The target is a bacterial IrrE N-terminal-like domain-containing protein.

Target sequence: MNELKTKDALSSNQQIDEQKINEIVRKLERINLKFDNRIKGYGFSDPEEREIILNLKRHKGDINELLNTFWHEALHIIGYDEDETIKIASQIEKIPYARELAMKMIIKALIKKLSPGSEVYKLKNSNS

Starting nanobody, numbered sequentially along the chain: EVQLVESGGGLVQAGGSLRLSCVASGISKNSIYMAWYRQPPGNERDWVATIVLEELKYADSVKGRFTVSRDNAKNTLYLQMNSLEPEDTATYYCWDTVFEIWGQGTLVTVSS

Here is the predicted structure of the unmutated complex.
């Protein structure tokens, strides 16, 4: 029954508590969270590369929409199907604990993007 | 359309203080991913400070002298600059990470 450990990922139900949220976040520890305003959608996920890309501009600074997109893509990364993802993401986005955890991951990725040596540091003051 | 407008620059004696403002317009009040940069005359634009939500990070050269704050009701980012040195002379720009836009800048000149 060791091969059935994925059943834990399939045990999504109506009740989303902090333990379930922590379980989901633990499965996301090795993801690559990136930001690219050039993707066509609000977000993109690649489970094989464990990559989530968010389009900050398309959300127009609406943090609630950004968090919903993050959870939607995150749930796909860890293997929830589309029906489960829609249901769970709409519940999770409203939970203060989940919002705080997602914000910490987003903040960490943004600070890394903005650190010394980022592309912004390399730009000349010519036209950008 | 989103626009950033810096203000508050001017001429100040070394050791003095200035407060810069960056007013954002056309933006929701969730403009919480912003930064200050500066461009000394004849040099490249250098990072000064970043605010992401409530997390702040400063360049070593300004740490302890400069403070970033935000007034969400006014959609305004501030840079309080204390103990100014001639090396702080630059055009100061704010940057919005979400929309990837610069303001037009405000000039700070620190005289000896």
């Amino acid at each position: 029954m060791n091969e059935l450990k994925t059943k834990d990922a399939l045990s999504s139900n109506q009740q989303i508590d902090e333990q379930k949220i922590n379980e989901i976040v633990r499965k996301l520890e090795r993801i690559n969270l990136k930001f690219d305003n050039r993707i066509k959608g609000y977000g993109f996920s690649d489970p094989e590369e464990r990559e989530i890309i968010l389009n900050l501009k398309r959300h127009k600074g609406d943090i609630n929409e950004l968090l919903n997109t993050f959870w939607h893509e995150a749930l796909h990364i860890i293997g929830y199907d589309e029906d489960e993802t829609i249901k769970i993401a709409s519940q999770i986005e409203k939970i203060p604990y989940a919002r705080e955890l997602a914000m910490k991951m987003i903040i960490k990725a943004l600070i890394k993007k903005l650190s010394p040596g980022s592309e912004v540091y390399k730009l000349k003051n010519s036209n950008s | 359309e989103v626009q950033l407008v810096e203000s508050g620059g001017g001429l100040v004696q070394a050791g003095g203080s200035l407060r810069l403002s960056c007013v954002a317009s056309g933006i929701s009040k969730n403009s919480i991913y912003m930064a200050w940069y500066r461009q000394p005359p004849g040099n490249e634009r250098d990072w000064v400070a970043t605010i992401v939500l409530e997390e702040l990070k400063y360049a070593d050269s300004v740490k302890g002298r400069f403070t970033v704050s935000r007034d969400n009701a006014k959609n305004t980012l501030y840079l309080q600059m204390n103990s100014l040195e001639p090396e702080d002379t630059a055009t100061y720009y704010c940057w919005d990470t979400v929309f990837e836009i610069w303001g037009q800048g405000t000039l700070v000149t620190v005289s000896s």

All structures and outcomes here are computed predictions, and none comes from an experiment.

Problem: Is predicted binding lost with N30->T, V52->F, L53->V and V98->R in the binder?

Solution: Yes, it declines sharply. In the baseline, V52 and L53 of CDR2 cover a hydrophobic target helix at M103, I107, L110 and I111. V98 of CDR3 rests on target L56 and hydrogen-bonds through its backbone to target N37, while N30 of CDR1 grazes target G61. The candidate has no reliable pose. Added bulk and charge may spoil the fit, but no one mutation can be blamed.

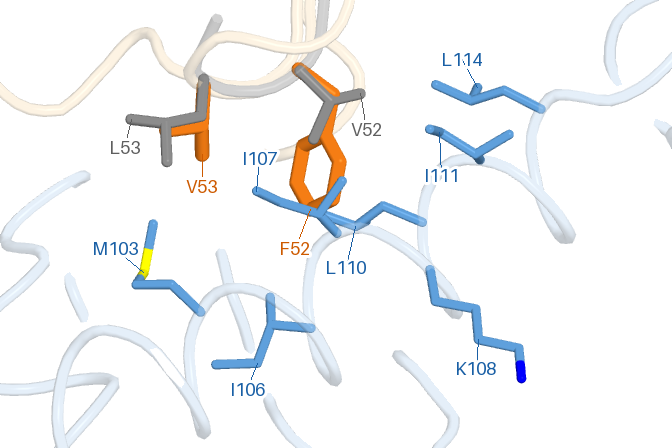
V52->F and L53->V overlaid on the baseline pose near target I107, L110 and I111, with old side chains gray, new ones orange and target residues blue. In every panel, a dashed line is a polar contact in that particular model; the text follows the consensus of the predictions, so the two can differ.

Problem: Does the set S28->A, T97->Y, V98->T and E100->L disrupt modelled association with the target?

Solution: Yes, severely, and no convincing pose emerges. Binder S28 has no steady contact to lose, but T97 brushes target L56, L110 and L114, where tyrosine may not fit. Threonine makes position 98 more polar, and leucine cannot reproduce the side-chain hydrogen bonding of E100, which meets target N37.

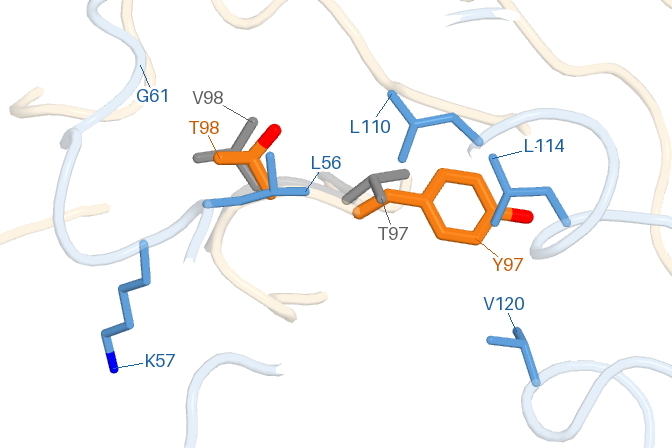
T97->Y and V98->T overlaid on the baseline pose near target L56, L110 and L114.

Problem: Is the K29->S candidate predicted to be better, worse or tied?

Solution: Better, by a wide margin. Neither lysine nor serine at this CDR1 position touches the target steadily, so the contacts do not explain the gain. K29->S enters the baseline.

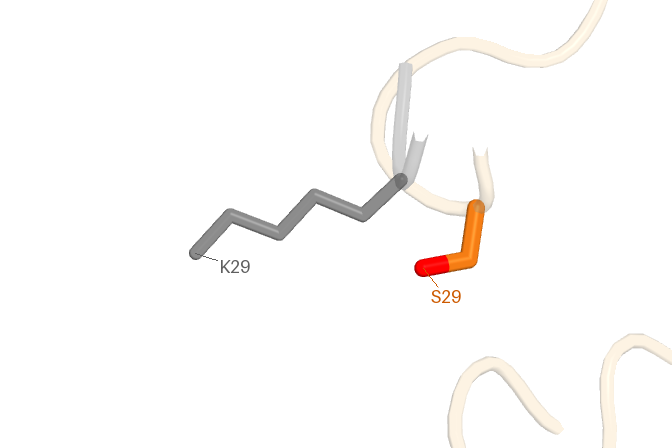
K29->S, with no target residue near enough to draw.

Problem: Would dropping the candidate with E55->R, K57->L, F99->V and E100->I mean missing a better predicted binder?

Solution: No, predicted binding falls steeply. Binder E55 and K57 lie against target I107 and I111, while F99 and E100 meet target K57 and N37. Changing charge and shape in both areas leaves the placement uncertain and the cause unresolved.

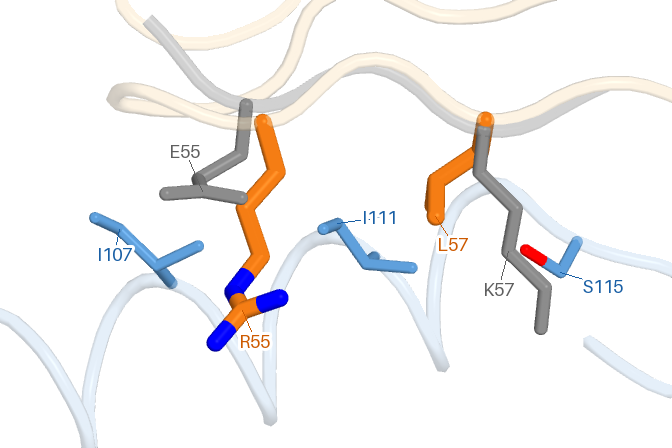
E55->R and K57->L overlaid on the baseline pose beside target I107 and I111.

Problem: Say we engineer N30->D into the binder. Gain, loss or no real change in predicted binding?

Solution: No real change. Neither side chain makes steady contact, so the new charge has no evident partner. Binder E100 gains a hydrogen bond to target N37, but the baseline stays.

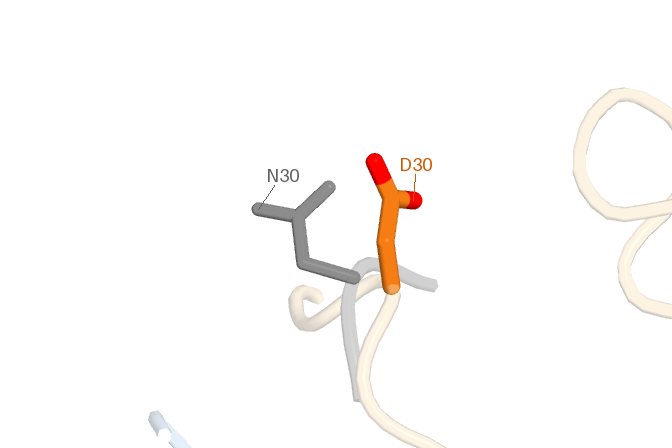
N30->D, with no target residue within drawing range.

Problem: Is predicted binding lost with Y33->K and V52->A?

Solution: Yes, heavily, and the model cannot place the binder with confidence. Y33 of CDR1 lies against target G61 and L110 and hydrogen-bonds to the G61 backbone. Lysine would bring a charge beside nonpolar surface, while alanine shortens the reach of position 52 toward target I107, L110 and I111. Either could be costly.

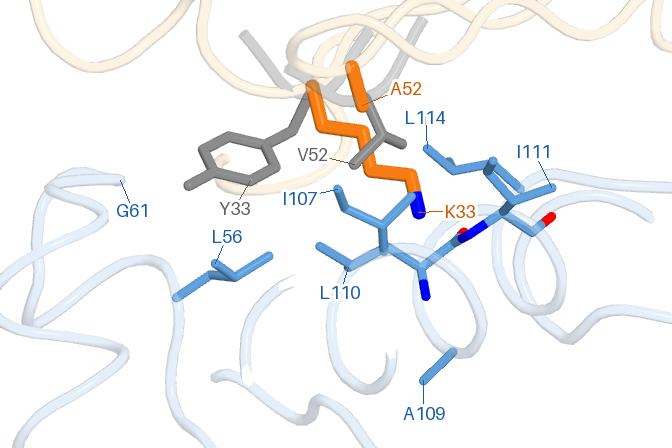
Y33->K and V52->A overlaid on the baseline pose near target G61, I107, L110 and I111.

Problem: Does V98->G disrupt modelled association?

Solution: Yes, association weakens in the model. Glycine keeps the backbone hydrogen bond to target N37 but gives up valine's packing against target L56, K60 and G61. Binder Y33 also loses its hold on G61. This single mutation suggests that the side chain matters here, beyond what the backbone supplies.

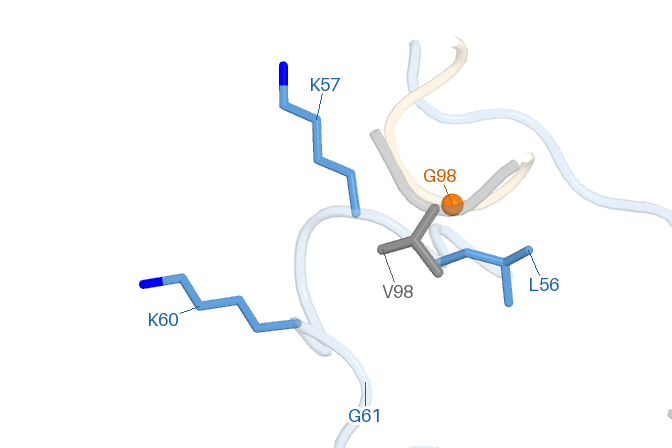
V98->G beside target L56, K57, K60 and G61.

Problem: Tag the prediction for T50->S, L53->S, W95->Y and F99->L: better, worse or tie.

Solution: Much worse. Position 50 loses its hydrogen bond to the backbone of target L114 and now only skims that residue. S53 keeps target I107 but loses I63, Y95 lacks tryptophan's contact with target V120, and position 99 moves from target K57 to K60. The pose shifts, and new contacts from binder I32 and Y33 apparently cannot compensate for the smaller side chains.

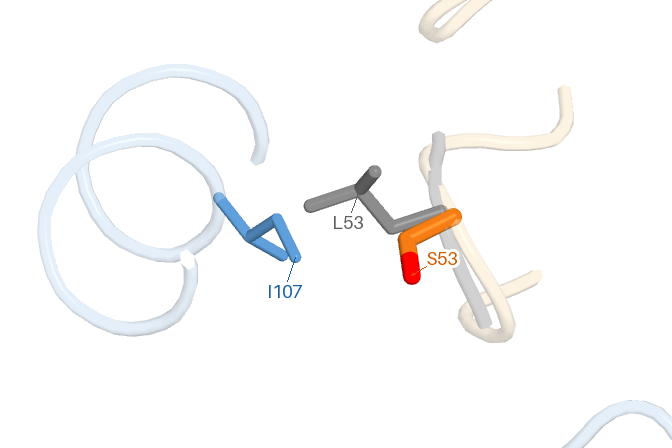
L53->S near target I107, with the old binder overlaid on the new pose.

Problem: Would leaving out the candidate with N30->D and F99->Y mean missing a better predicted binder?

Solution: Yes, keep it, as it is predicted to bind better. D30 still makes no steady contact, Y99 lies along target K57 as phenylalanine did, and binder T97 gains packing against target L56. Since N30->D alone tied, the gain probably comes from tyrosine or from the pairing, though its hydroxyl shows no new bond. Both mutations join the baseline.

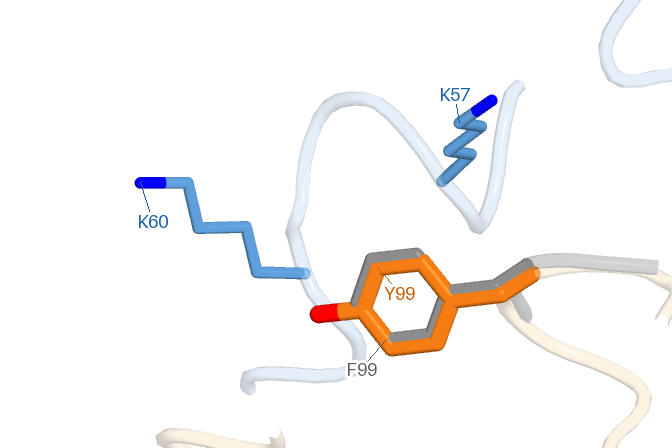
F99->Y beside target K57 and K60.

Problem: Suppose we introduce E55->V and K57->R. Gain, loss or no real change in predicted binding?

Solution: No real change. Binder positions 55 and 57 still meet target I107 and I111, suggesting that nonpolar carbons suffice for these contacts. The baseline's hydrogen bond from binder S29 to target G61 disappears, as does packing of binder Y37 against target V120. Neither mutation is retained.

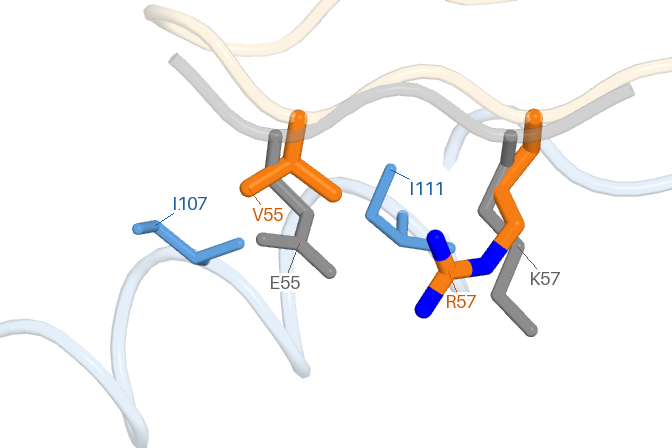
E55->V and K57->R beside target I107 and I111.

Problem: Is predicted binding lost with Y33->A, E55->V, T97->A and E100->D?

Solution: Yes, it declines. A33 gives up tyrosine's contacts with target L56, G61 and L110 and just grazes L114. A97 keeps target L114 but loses L56 and K113, and the shorter D100 no longer reaches target N37. V55 adds target I111 as the pose shifts, but the lost contacts seem to outweigh the new ones.

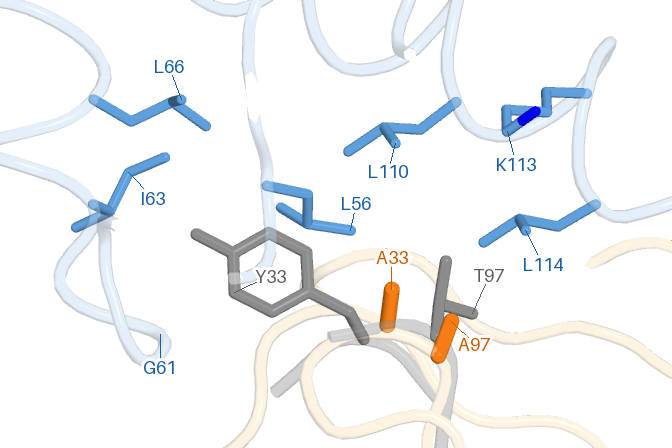
T97->A and Y33->A near target L56, G61, L110 and L114.

Problem: Do S31->P and L53->A disrupt modelled association?

Solution: Yes, greatly. A53 keeps target I107 but loses I63 and M103, while P31 loses serine's light touch on target G61 and I63. The pose moves, and binder S29 and Y33 both lose hydrogen bonds to target G61. Proline may constrain CDR1 awkwardly, and alanine may leave hydrophobic surface uncovered.

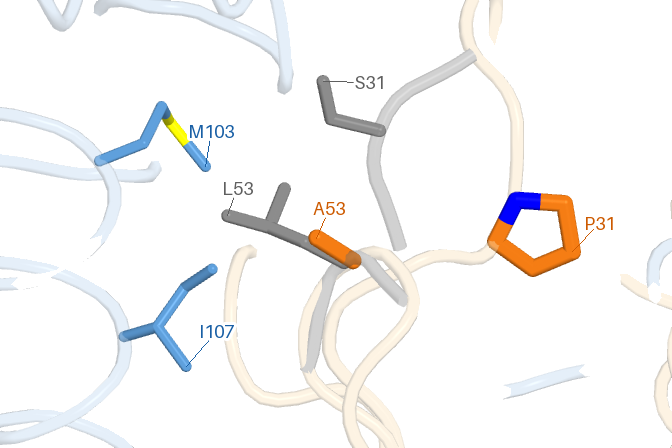
L53->A and S31->P with target M103 and I107, the old binder overlaid on the new pose.

Problem: Is the candidate with Y33->D, T50->I, L53->V and Y99->L predicted to be better, worse or tied?

Solution: Far worse, with no dependable pose. Aspartate would put a charge near target L56 and L110, a plausible penalty. The other mutations enlarge the side chain against target L114, shorten the one spanning target I63, M103 and I107, and remove the ring beside target K57.

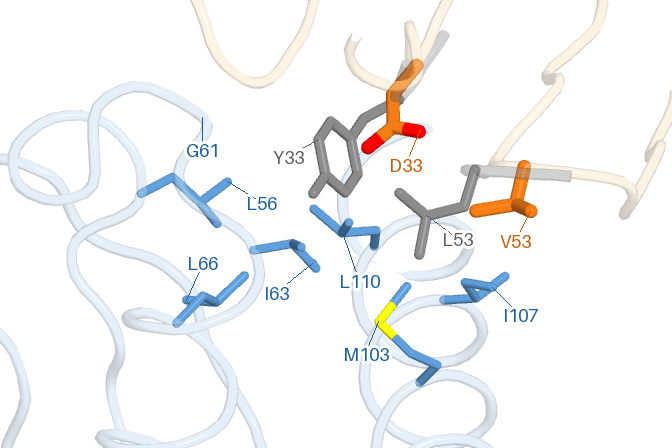
Y33->D and L53->V near target L56, I63, M103, I107 and L110.

Problem: Would dropping the candidate with Y33->F and V98->L mean missing a better predicted binder?

Solution: No, predicted binding drops a long way, and the pose is uncertain. Phenylalanine lacks the hydroxyl that can bond to target G61, and leucine branches differently from the valine lying against target L56, K60 and G61. Even conservative swaps can be costly, though their shares cannot be separated here.

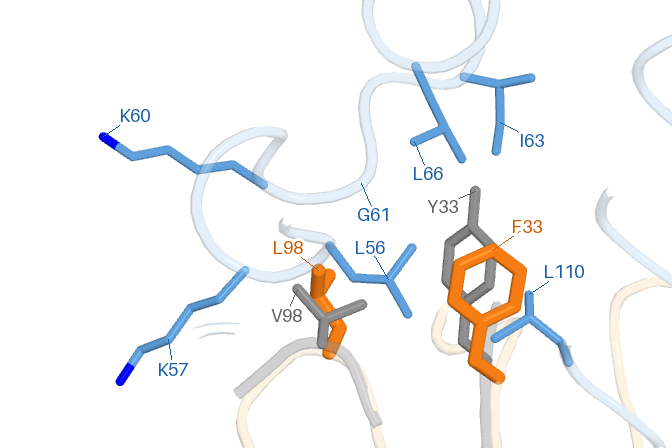
V98->L and Y33->F near target L56, K60, G61 and L110.

Problem: Say we engineer in S28->G, Y33->F, L53->Y and V98->I. Gain, loss or no real change in predicted binding?

Solution: A large loss. F33 gains target I63 and L66 but loses G61, and Y53 keeps target I63 without M103 or I107. I98 retains target N37 and L56 but trades K60 and G61 for K57. G28 loses a faint contact with target K60, and binder S29 loses its bond to G61. Letting go of this target loop may account for part of the decline.

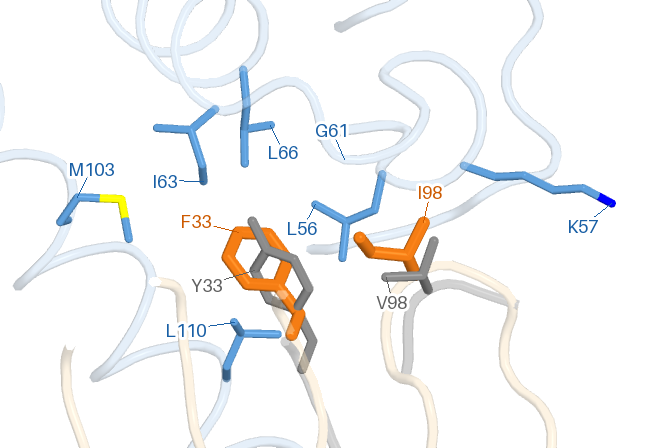
Y33->F and V98->I near target L56, K57, G61, I63 and L66.

Problem: Is predicted binding lost with T50->V and V52->A?

Solution: Yes, by a large margin. V50 keeps target L114 and adds I111, but A52 holds only target I107, losing L110 and I111. Binder Y33 and T97 also come away from target L56. Both candidates containing A52 fare badly, which suggests that valine fills useful space, although neither isolates it.

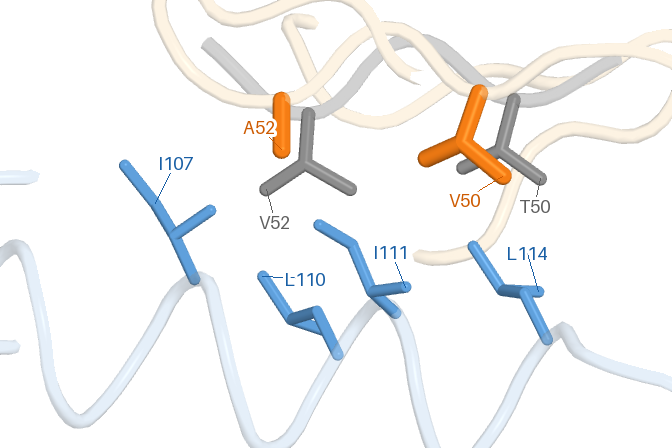
V52->A and T50->V against target I107, L110, I111 and L114.

Problem: Does the set S31->L, Y33->V, L53->Y and T97->G disrupt modelled association?

Solution: No, association is promoted in the model. Where serine only brushed target G61 and I63, L31 packs against both and forms a backbone-to-backbone hydrogen bond with G61. Binder D30 also bonds to G61, despite nearing the like charge of target D62, and S29 switches its bond from G61 to the target K60 backbone. V33 keeps only target L110, G97 makes just glancing contact, and Y53 now spans target I63, M103 and I107, as leucine did. The CDR1 backbone seems to take over the bonding role of Y33, but the credit belongs to the set, which is carried forward whole.

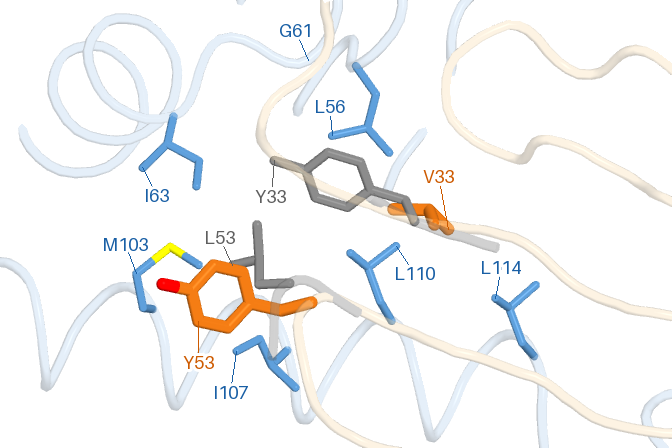
Y33->V and L53->Y near target I63, M103, I107 and L110.

That candidate is the best overall and is predicted to bind far better than the start, with a confidently modelled interface. It carries K29->S, N30->D, S31->L, Y33->V, L53->Y, T97->G and F99->Y.

Final sequence: EVQLVESGGGLVQAGGSLRLSCVASGISSDLIVMAWYRQPPGNERDWVATIVYEELKYADSVKGRFTVSRDNAKNTLYLQMNSLEPEDTATYYCWDGVYEIWGQGTLVTVSS

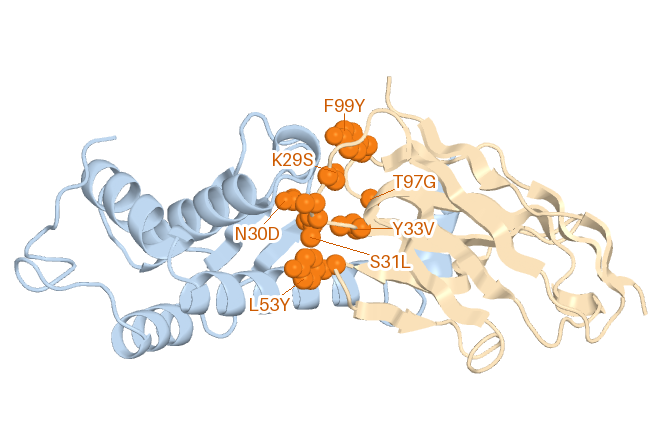
The final complex, with the target pale blue, the binder pale orange and the side chains that differ from the start as orange spheres.

The predictions favor a binder that covers the target's hydrophobic helix while holding the loop around target G61. On the helix, that means valine at binder position 52 against target I107, L110 and I111, and a large hydrophobic side chain at 53 reaching target I63, M103 and I107. Binder T50 and W95 cover target L114, while positions 55 and 57 tolerate some change.

At the loop, the models favor serine at binder position 29 and hydrogen bonds from CDR1 to the target backbone. These come with either Y33 or, better, the arrangement combining D30, L31 and V33 with Y53 and G97. In CDR3, they favor valine at 98 against target L56, K60 and G61, tyrosine at 99 along target K57, and glutamate at 100 reaching target N37.

The predictions argue most directly against removing the side chain of V98. From combined mutations, they also caution against other replacements at 98, charge at 33, proline at 31, and smaller side chains at 52 or 53.